# Mutating a nanobody against a DUF1033 family protein

Target, a DUF1033 family protein from Bacilli: MYEVIYMKADFEPWWMFEGWEEEVLSRQTFFDECHAMNFLEETLSNLRVKYKNESVKKNCFFAFWSENEKLSCEACSDDLQIYHGIILLFEGRPYSKWK

Starting nanobody (numbered sequentially, not by an antibody scheme): QVQLQESGGGLVQTGGSLRLSCKASGRTFSELIMAWSRQAPGKQREFVASIDEDGDSTYYSGSVKGRFTVSRDNAKETVYLQMNDLKPEDSAVYYCAANDASVQTIRRNEFEYWGRGTQVTVSS

Computed backbone of the complex, before any changes:
Amino acid sequence: MYEVIYMKADFEPWWMFEGWEEEVLSRQTFFDECHAMNFLEETLSNLRVKYKNESVKKNCFFAFWSENEKLSCEACSDDLQIYHGIILLFEGRPYSKWK
Amino acid sequence: QVQLQESGGGLVQTGGSLRLSCKASGRTFSELIMAWSRQAPGKQREFVASIDEDGDSTYYSGSVKGRFTVSRDNAKETVYLQMNDLKPEDSAVYYCAANDASVQTIRRNEFEYWGRGTQVTVSS
Repeated sequence: MYEVIYMKADFEPWWMFEGWEEEVLSRQTFFDECHAMNFLEETLSNLRVKYKNESVKKNCFFAFWSENEKLSCEACSDDLQIYHGIILLFEGRPYSKWK
Repeated sequence: QVQLQESGGGLVQTGGSLRLSCKASGRTFSELIMAWSRQAPGKQREFVASIDEDGDSTYYSGSVKGRFTVSRDNAKETVYLQMNDLKPEDSAVYYCAANDASVQTIRRNEFEYWGRGTQVTVSS
């Protein structure tokens, strides 16, 4: 079973820090890899129109951001960058073609 | 399997700077995600910063963001923590930590490998 996760957090999705599941905004489930990949490609295409900045890690984690979208943090030396994250999961784990 | 040795701790005045180093051995350094945590007396261990295996991504806790910089030199098998604008509340034992980059979920204080720590004391 494949899942395409959309999340919004002050960290890139590939860190998967404890509690990251609380930052998930939507989850789409697919039984078929091709349908999951088509949905992923459409999702990424839409985000690339909206955001100038993108980073990809391990072909299953995607981060998008605008430099002006930040959280105020009184206790911090700097504002926190907000990332729009996409994760492709297979069987509840990050998707991997290599294994 | 991985041995981590911190150095560079000491006494420093408020507003001062200090640079910590952590030497890793026993495994290919470029396959490790590296991190720093700290623990003050009577408090729980607190995540400070992390850096991915190639150094392209860094992450900082809110309490240190903008003041601390994590970096790595894979040729020297060393990770660094540059600490600027130090405050008394930064006083702690600082620990170097590591995971295999293949680990998919990071619990900020449950890294696989840990150093013995180095003391940082920030005086008023």

All structures and binding changes here are computational predictions, not experimental observations.

## Step 1: Ser50Lys

What does Ser50Lys do in the nanobody's CDR2 loop?

Result: It is predicted to weaken binding. Serine rests against target Trp15, whereas the lysine variant cannot be placed reliably. A long, charged side chain probably fits poorly beside this ring.

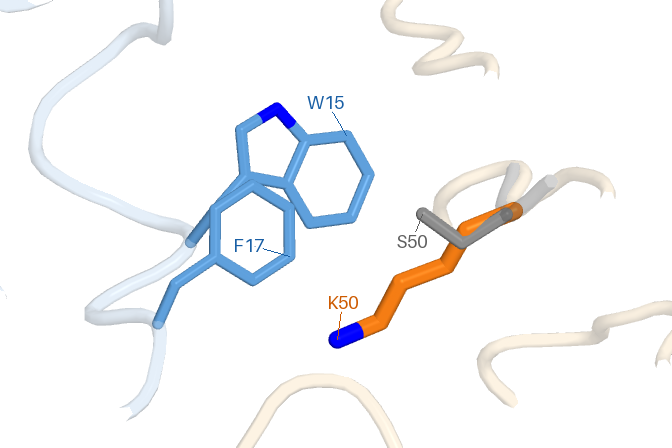
Ser50Lys, with the old side chain gray, the new one orange, and target Trp15 and Phe17 blue. Each close-up shows one of several predicted models, with close polar atoms joined by dashes; the text goes by what most predictions agree on, which may be fewer bonds.

## Step 2: Tyr59Asp

How does Tyr59Asp, also in CDR2, fare?

Result: Predicted binding weakens. Tyrosine lies against target Phe11, Trp15 and Phe17; with aspartate, no dependable arrangement emerges. A small acid likely cannot cover this aromatic patch.

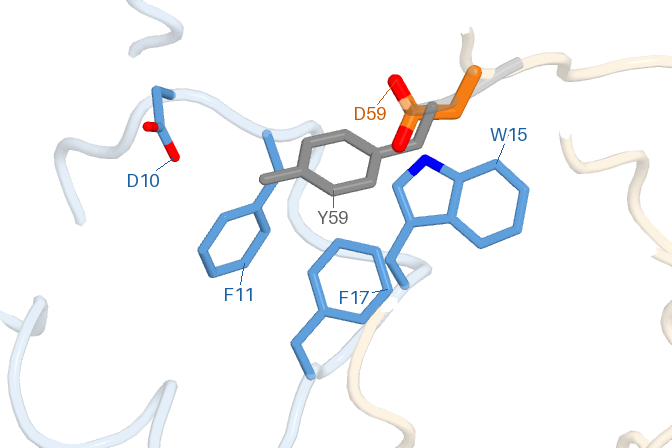
Tyr59Asp with target Asp10, Phe11, Trp15 and Phe17.

## Step 3: Tyr59Val

What about Tyr59Val?

Result: This too is predicted to weaken binding, so the starting design remains the current lead. The variant's placement is uncertain, suggesting that hydrophobicity alone cannot replace tyrosine's reach across the target's rings.

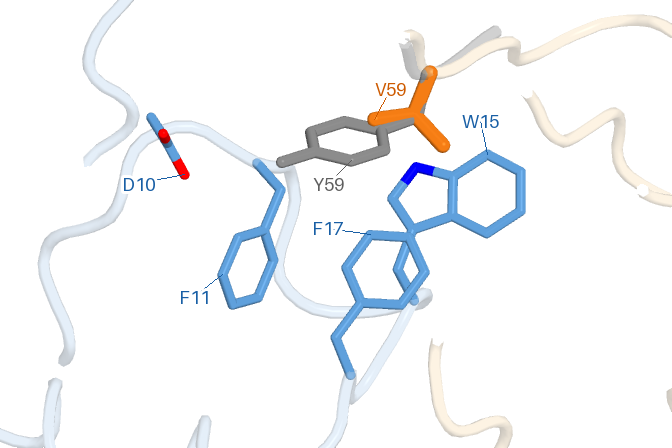
Tyr59Val with target Asp10, Phe11, Trp15 and Phe17.

## Step 4: Gln104Thr

What follows from Gln104Thr in CDR3?

Result: Predicted binding is about unchanged, and the mutation is dropped. Glutamine sits against target Pro94, while the shorter threonine only grazes target Met16. Binder Thr105 gains contact with target Glu18, but binder Phe47 leaves target Phe17.

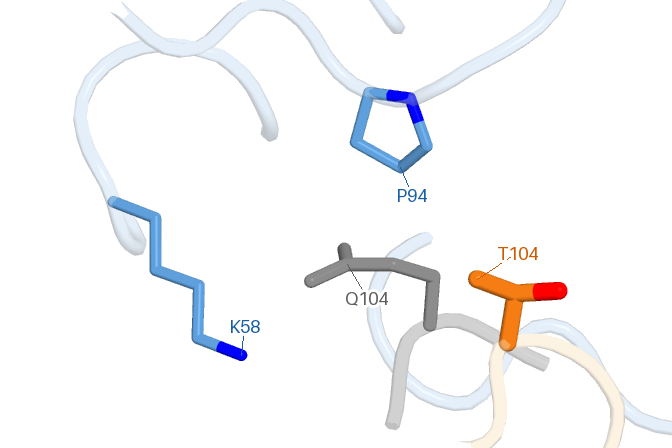
Gln104Thr with target Lys58 and Pro94.

## Step 5: Gln104Phe

How does Gln104Phe compare?

Result: It is predicted to strengthen binding and becomes the current lead. Phenylalanine keeps the contact with target Pro94, and its flat face plausibly suits proline better than an amide does.

Elsewhere, binder Ser63 gains a backbone hydrogen bond to target Ser77. The salt bridge from binder Glu53 to target Lys57 disappears, as does the packing of binder Phe47 and Ser57 against target Phe17 and Trp15, respectively.

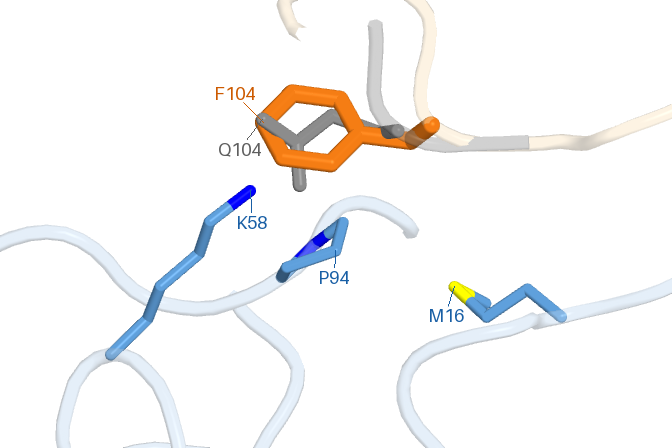
Gln104Phe with target Met16, Lys58 and Pro94.

## Step 6: Ile106Tyr

What happens with Ile106Tyr in CDR3?

Result: Binding is predicted to weaken. Isoleucine nestles against target Trp15 and Phe17, and its backbone hydrogen-bonds to the backbone of target Met16 and Glu18. Tyrosine keeps only the Trp15 contact, perhaps because its bulk displaces the loop. Binder Tyr59 also loses a hydrogen bond to target Asp10.

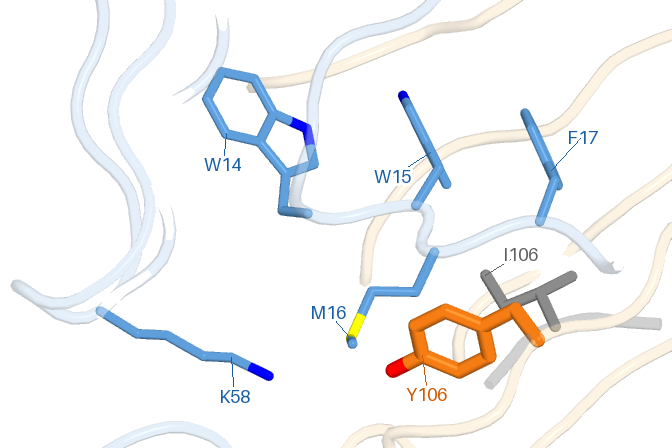
Ile106Tyr with target Trp14, Trp15, Met16, Phe17 and Lys58.

## Step 7: Tyr59Leu

Back in CDR2, what does Tyr59Leu do?

Result: It is predicted to weaken binding greatly. Tyrosine hydrogen-bonds to target Asp10 while touching target Phe11, Trp15 and Phe17; the leucine variant has no trustworthy placement. All three replacements lack the ring and its hydroxyl, so either or both may matter.

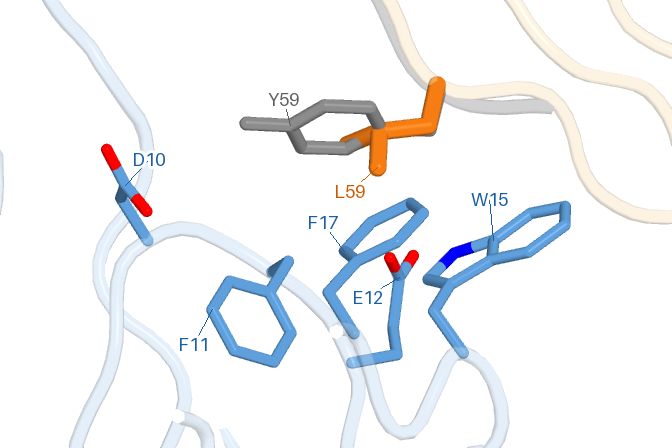
Tyr59Leu with target Asp10, Phe11, Glu12, Trp15 and Phe17.

## Step 8: Ile106Val

What is the effect of Ile106Val, which removes one carbon?

Result: The model predicts weaker binding. Valine still meets target Trp15 and Phe17, but the backbone hydrogen bonds to target Met16 and Glu18 vanish. Binder Glu110 also comes near the like-charged Glu18. Isoleucine's shape may be what aligns the two backbones.

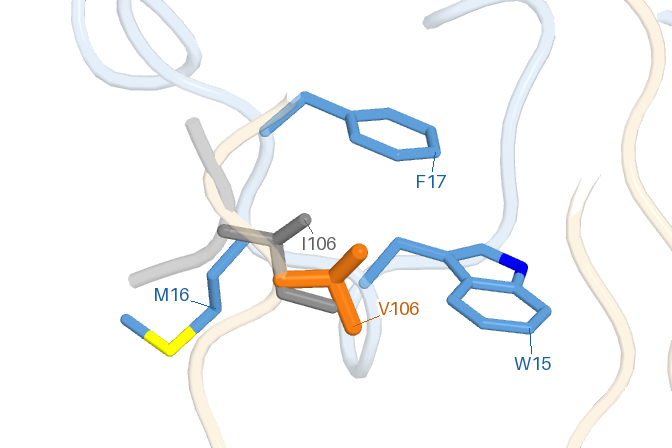
Ile106Val with target Trp15, Met16 and Phe17.

## Step 9: Arg108Ala

How does the design respond to Arg108Ala in CDR3?

Result: Its predicted binding weakens. Arginine lies against target Phe17 and makes a salt bridge and a backbone hydrogen bond with target Glu18. Alanine holds no lasting contact, and binder Glu110 again approaches Glu18. A backbone hydrogen bond gained between binder Ala101 and target Lys58 apparently cannot compensate.

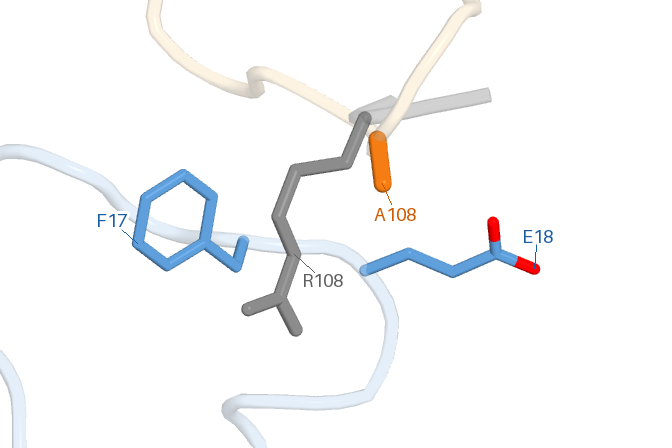
Arg108Ala with target Phe17 and Glu18.

## Step 10: Glu53Ser

What comes of Glu53Ser in CDR2?

Result: The mutation is predicted to weaken binding. Glutamate only brushes target Lys57 and Lys58, and serine has no stable contact. Opposite charges attract even without close packing, which may explain the loss.

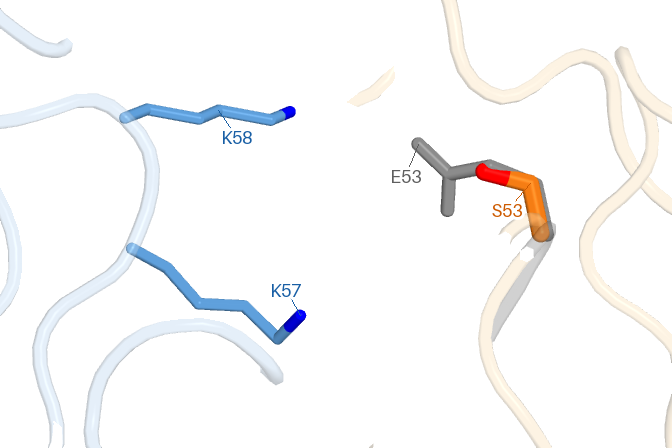
Glu53Ser with target Lys57 and Lys58.

## Step 11: Ala101Ser

What does Ala101Ser do in CDR3?

Result: Predicted binding stays about level, and alanine is retained. Both residues merely skim target Lys58, so the added hydroxyl seems to find no useful partner.

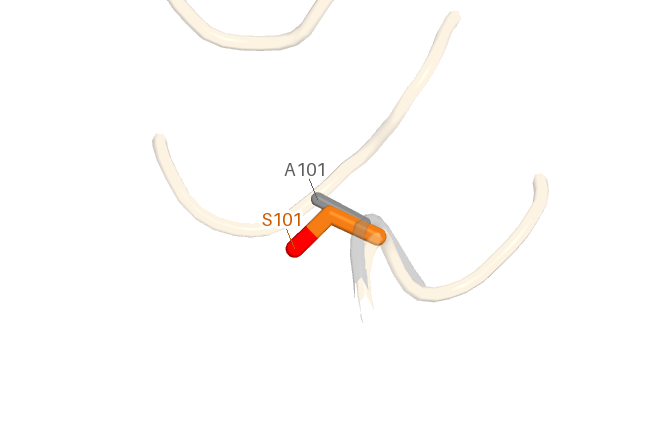
Ala101Ser, with no target residue near enough to draw.

## Step 12: Glu110Asp

How does Glu110Asp in CDR3 turn out?

Result: Binding is predicted to strengthen, and the mutation joins Gln104Phe in the current lead. Neither acid touches the target consistently, so direct contacts do not explain the gain. The effect may be indirect: binder Ser57 regains contact with target Trp15, and binder Tyr59 settles against target Asp10.

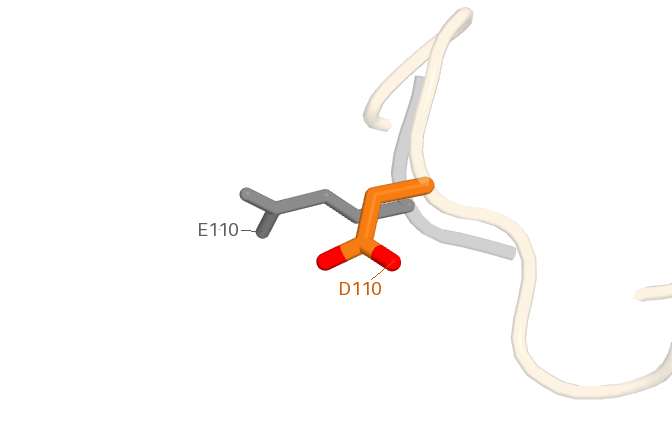
Glu110Asp, with no target residue near enough to draw.

## Step 13: Ile106Tyr

What does Ile106Tyr do with binder Asp110 present?

Result: It is predicted to weaken binding sharply. Tyrosine keeps target Phe17 but loses target Trp15 and the backbone pairing with Met16 and Glu18, again suggesting a poor fit.

The surroundings shift too. Binder Ala101 and Phe104 pick up target Lys58, binder Arg67 replaces Gly62 in hydrogen-bonding to target Ser77, and binder Thr105 leaves target Glu18.

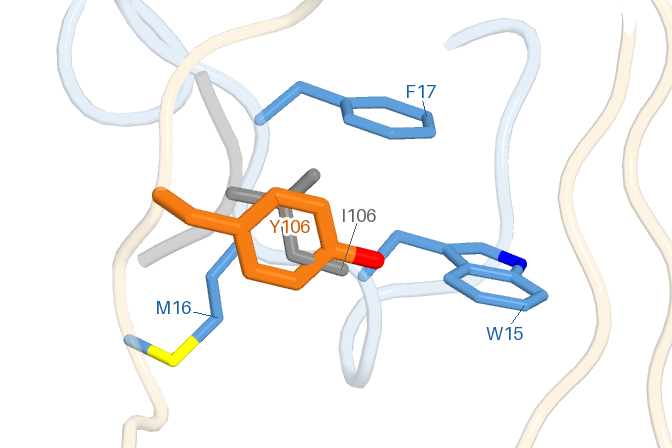
Ile106Tyr with target Trp15, Met16 and Phe17.

## Step 14: Phe104Tyr

What happens when Phe104Tyr adds a hydroxyl in CDR3?

Result: Little change in binding is predicted, so phenylalanine stays. Both rings lie against target Pro94, with tyrosine exchanging target Arg93 for Met16. The shared ring appears to matter more than the hydroxyl.

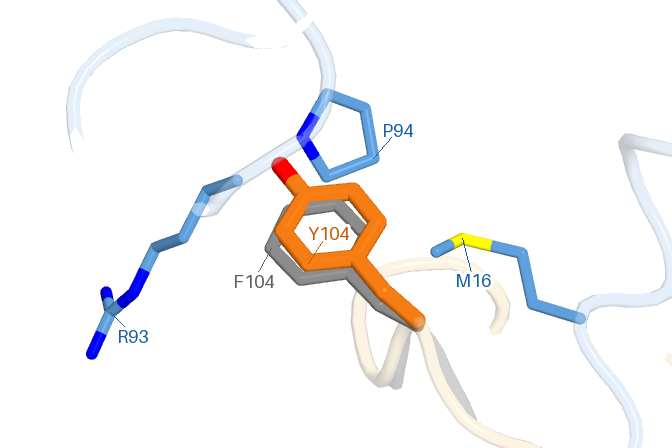
Phe104Tyr with target Met16, Arg93 and Pro94.

## Step 15: Thr105Pro

And Thr105Pro, one position along?

Result: It is predicted to strengthen binding and enters the current lead. Like threonine, proline rests against target Glu18. Binder Asp52 gains packing with target Lys57, binder Phe104 reaches target Phe61, and binder Ala101 forms a backbone hydrogen bond to target Lys58, although binder Ser57 leaves target Trp15. Proline restricts the backbone and may hold CDR3 in a favorable shape.

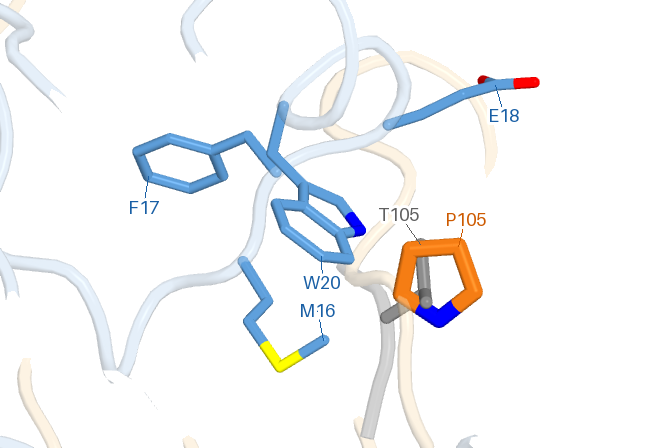
Thr105Pro with target Met16, Phe17, Glu18 and Trp20.

## Step 16: Thr58Val

How does Thr58Val in CDR2 fare?

Result: Predicted binding is much the same, and threonine is kept. These similarly sized residues both make only glancing contact with target Glu12 and Trp15, so their polarity probably matters little.

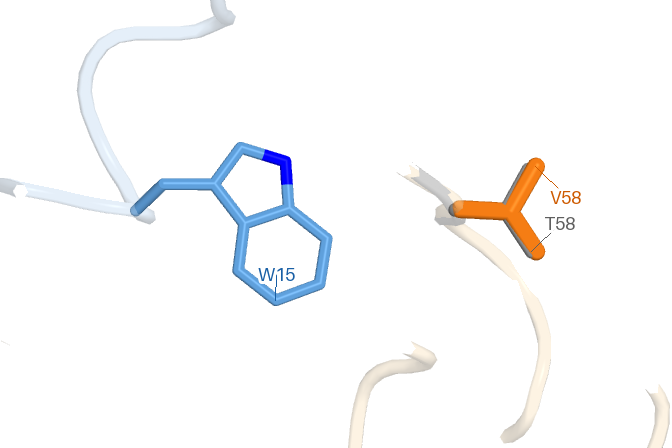
Thr58Val with target Trp15.

## The final design

The best design carries Gln104Phe+Thr105Pro+Glu110Asp. It is predicted to bind far more strongly than the starting nanobody, and its interface is modelled with confidence.

Final sequence: QVQLQESGGGLVQTGGSLRLSCKASGRTFSELIMAWSRQAPGKQREFVASIDEDGDSTYYSGSVKGRFTVSRDNAKETVYLQMNDLKPEDSAVYYCAANDASVFPIRRNDFEYWGRGTQVTVSS

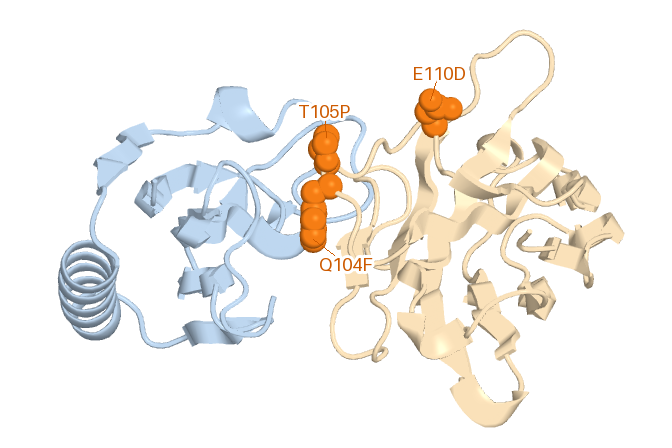
The final complex, with the target pale blue, the binder pale orange, and side chains that differ from the start as orange spheres.

## What does this target want from a binder?

The predictions favor closely fitted cover for target Phe11, Trp15 and Phe17. Binder position 59 does best as tyrosine, which spans those rings and hydrogen-bonds to target Asp10. Binder position 106 does best as isoleucine, which combines hydrophobic packing with backbone bonds to target Met16 and Glu18.

In CDR3, they also favor an aromatic ring at 104 against target Pro94, proline at 105, and aspartate at 110, the last for unclear reasons. Complementary charges appear useful around this core: binder Asp52 and Glu53 pair with target Lys57 and Lys58. In the final model, binder Arg107 forms the salt bridge to target Glu18, while binder Arg108 covers target Phe17.

The predictions argue against lysine at binder position 50, aspartate or aliphatic residues at 59, tyrosine or valine at 106, and trimming Glu53 or Arg108 to small neutral residues.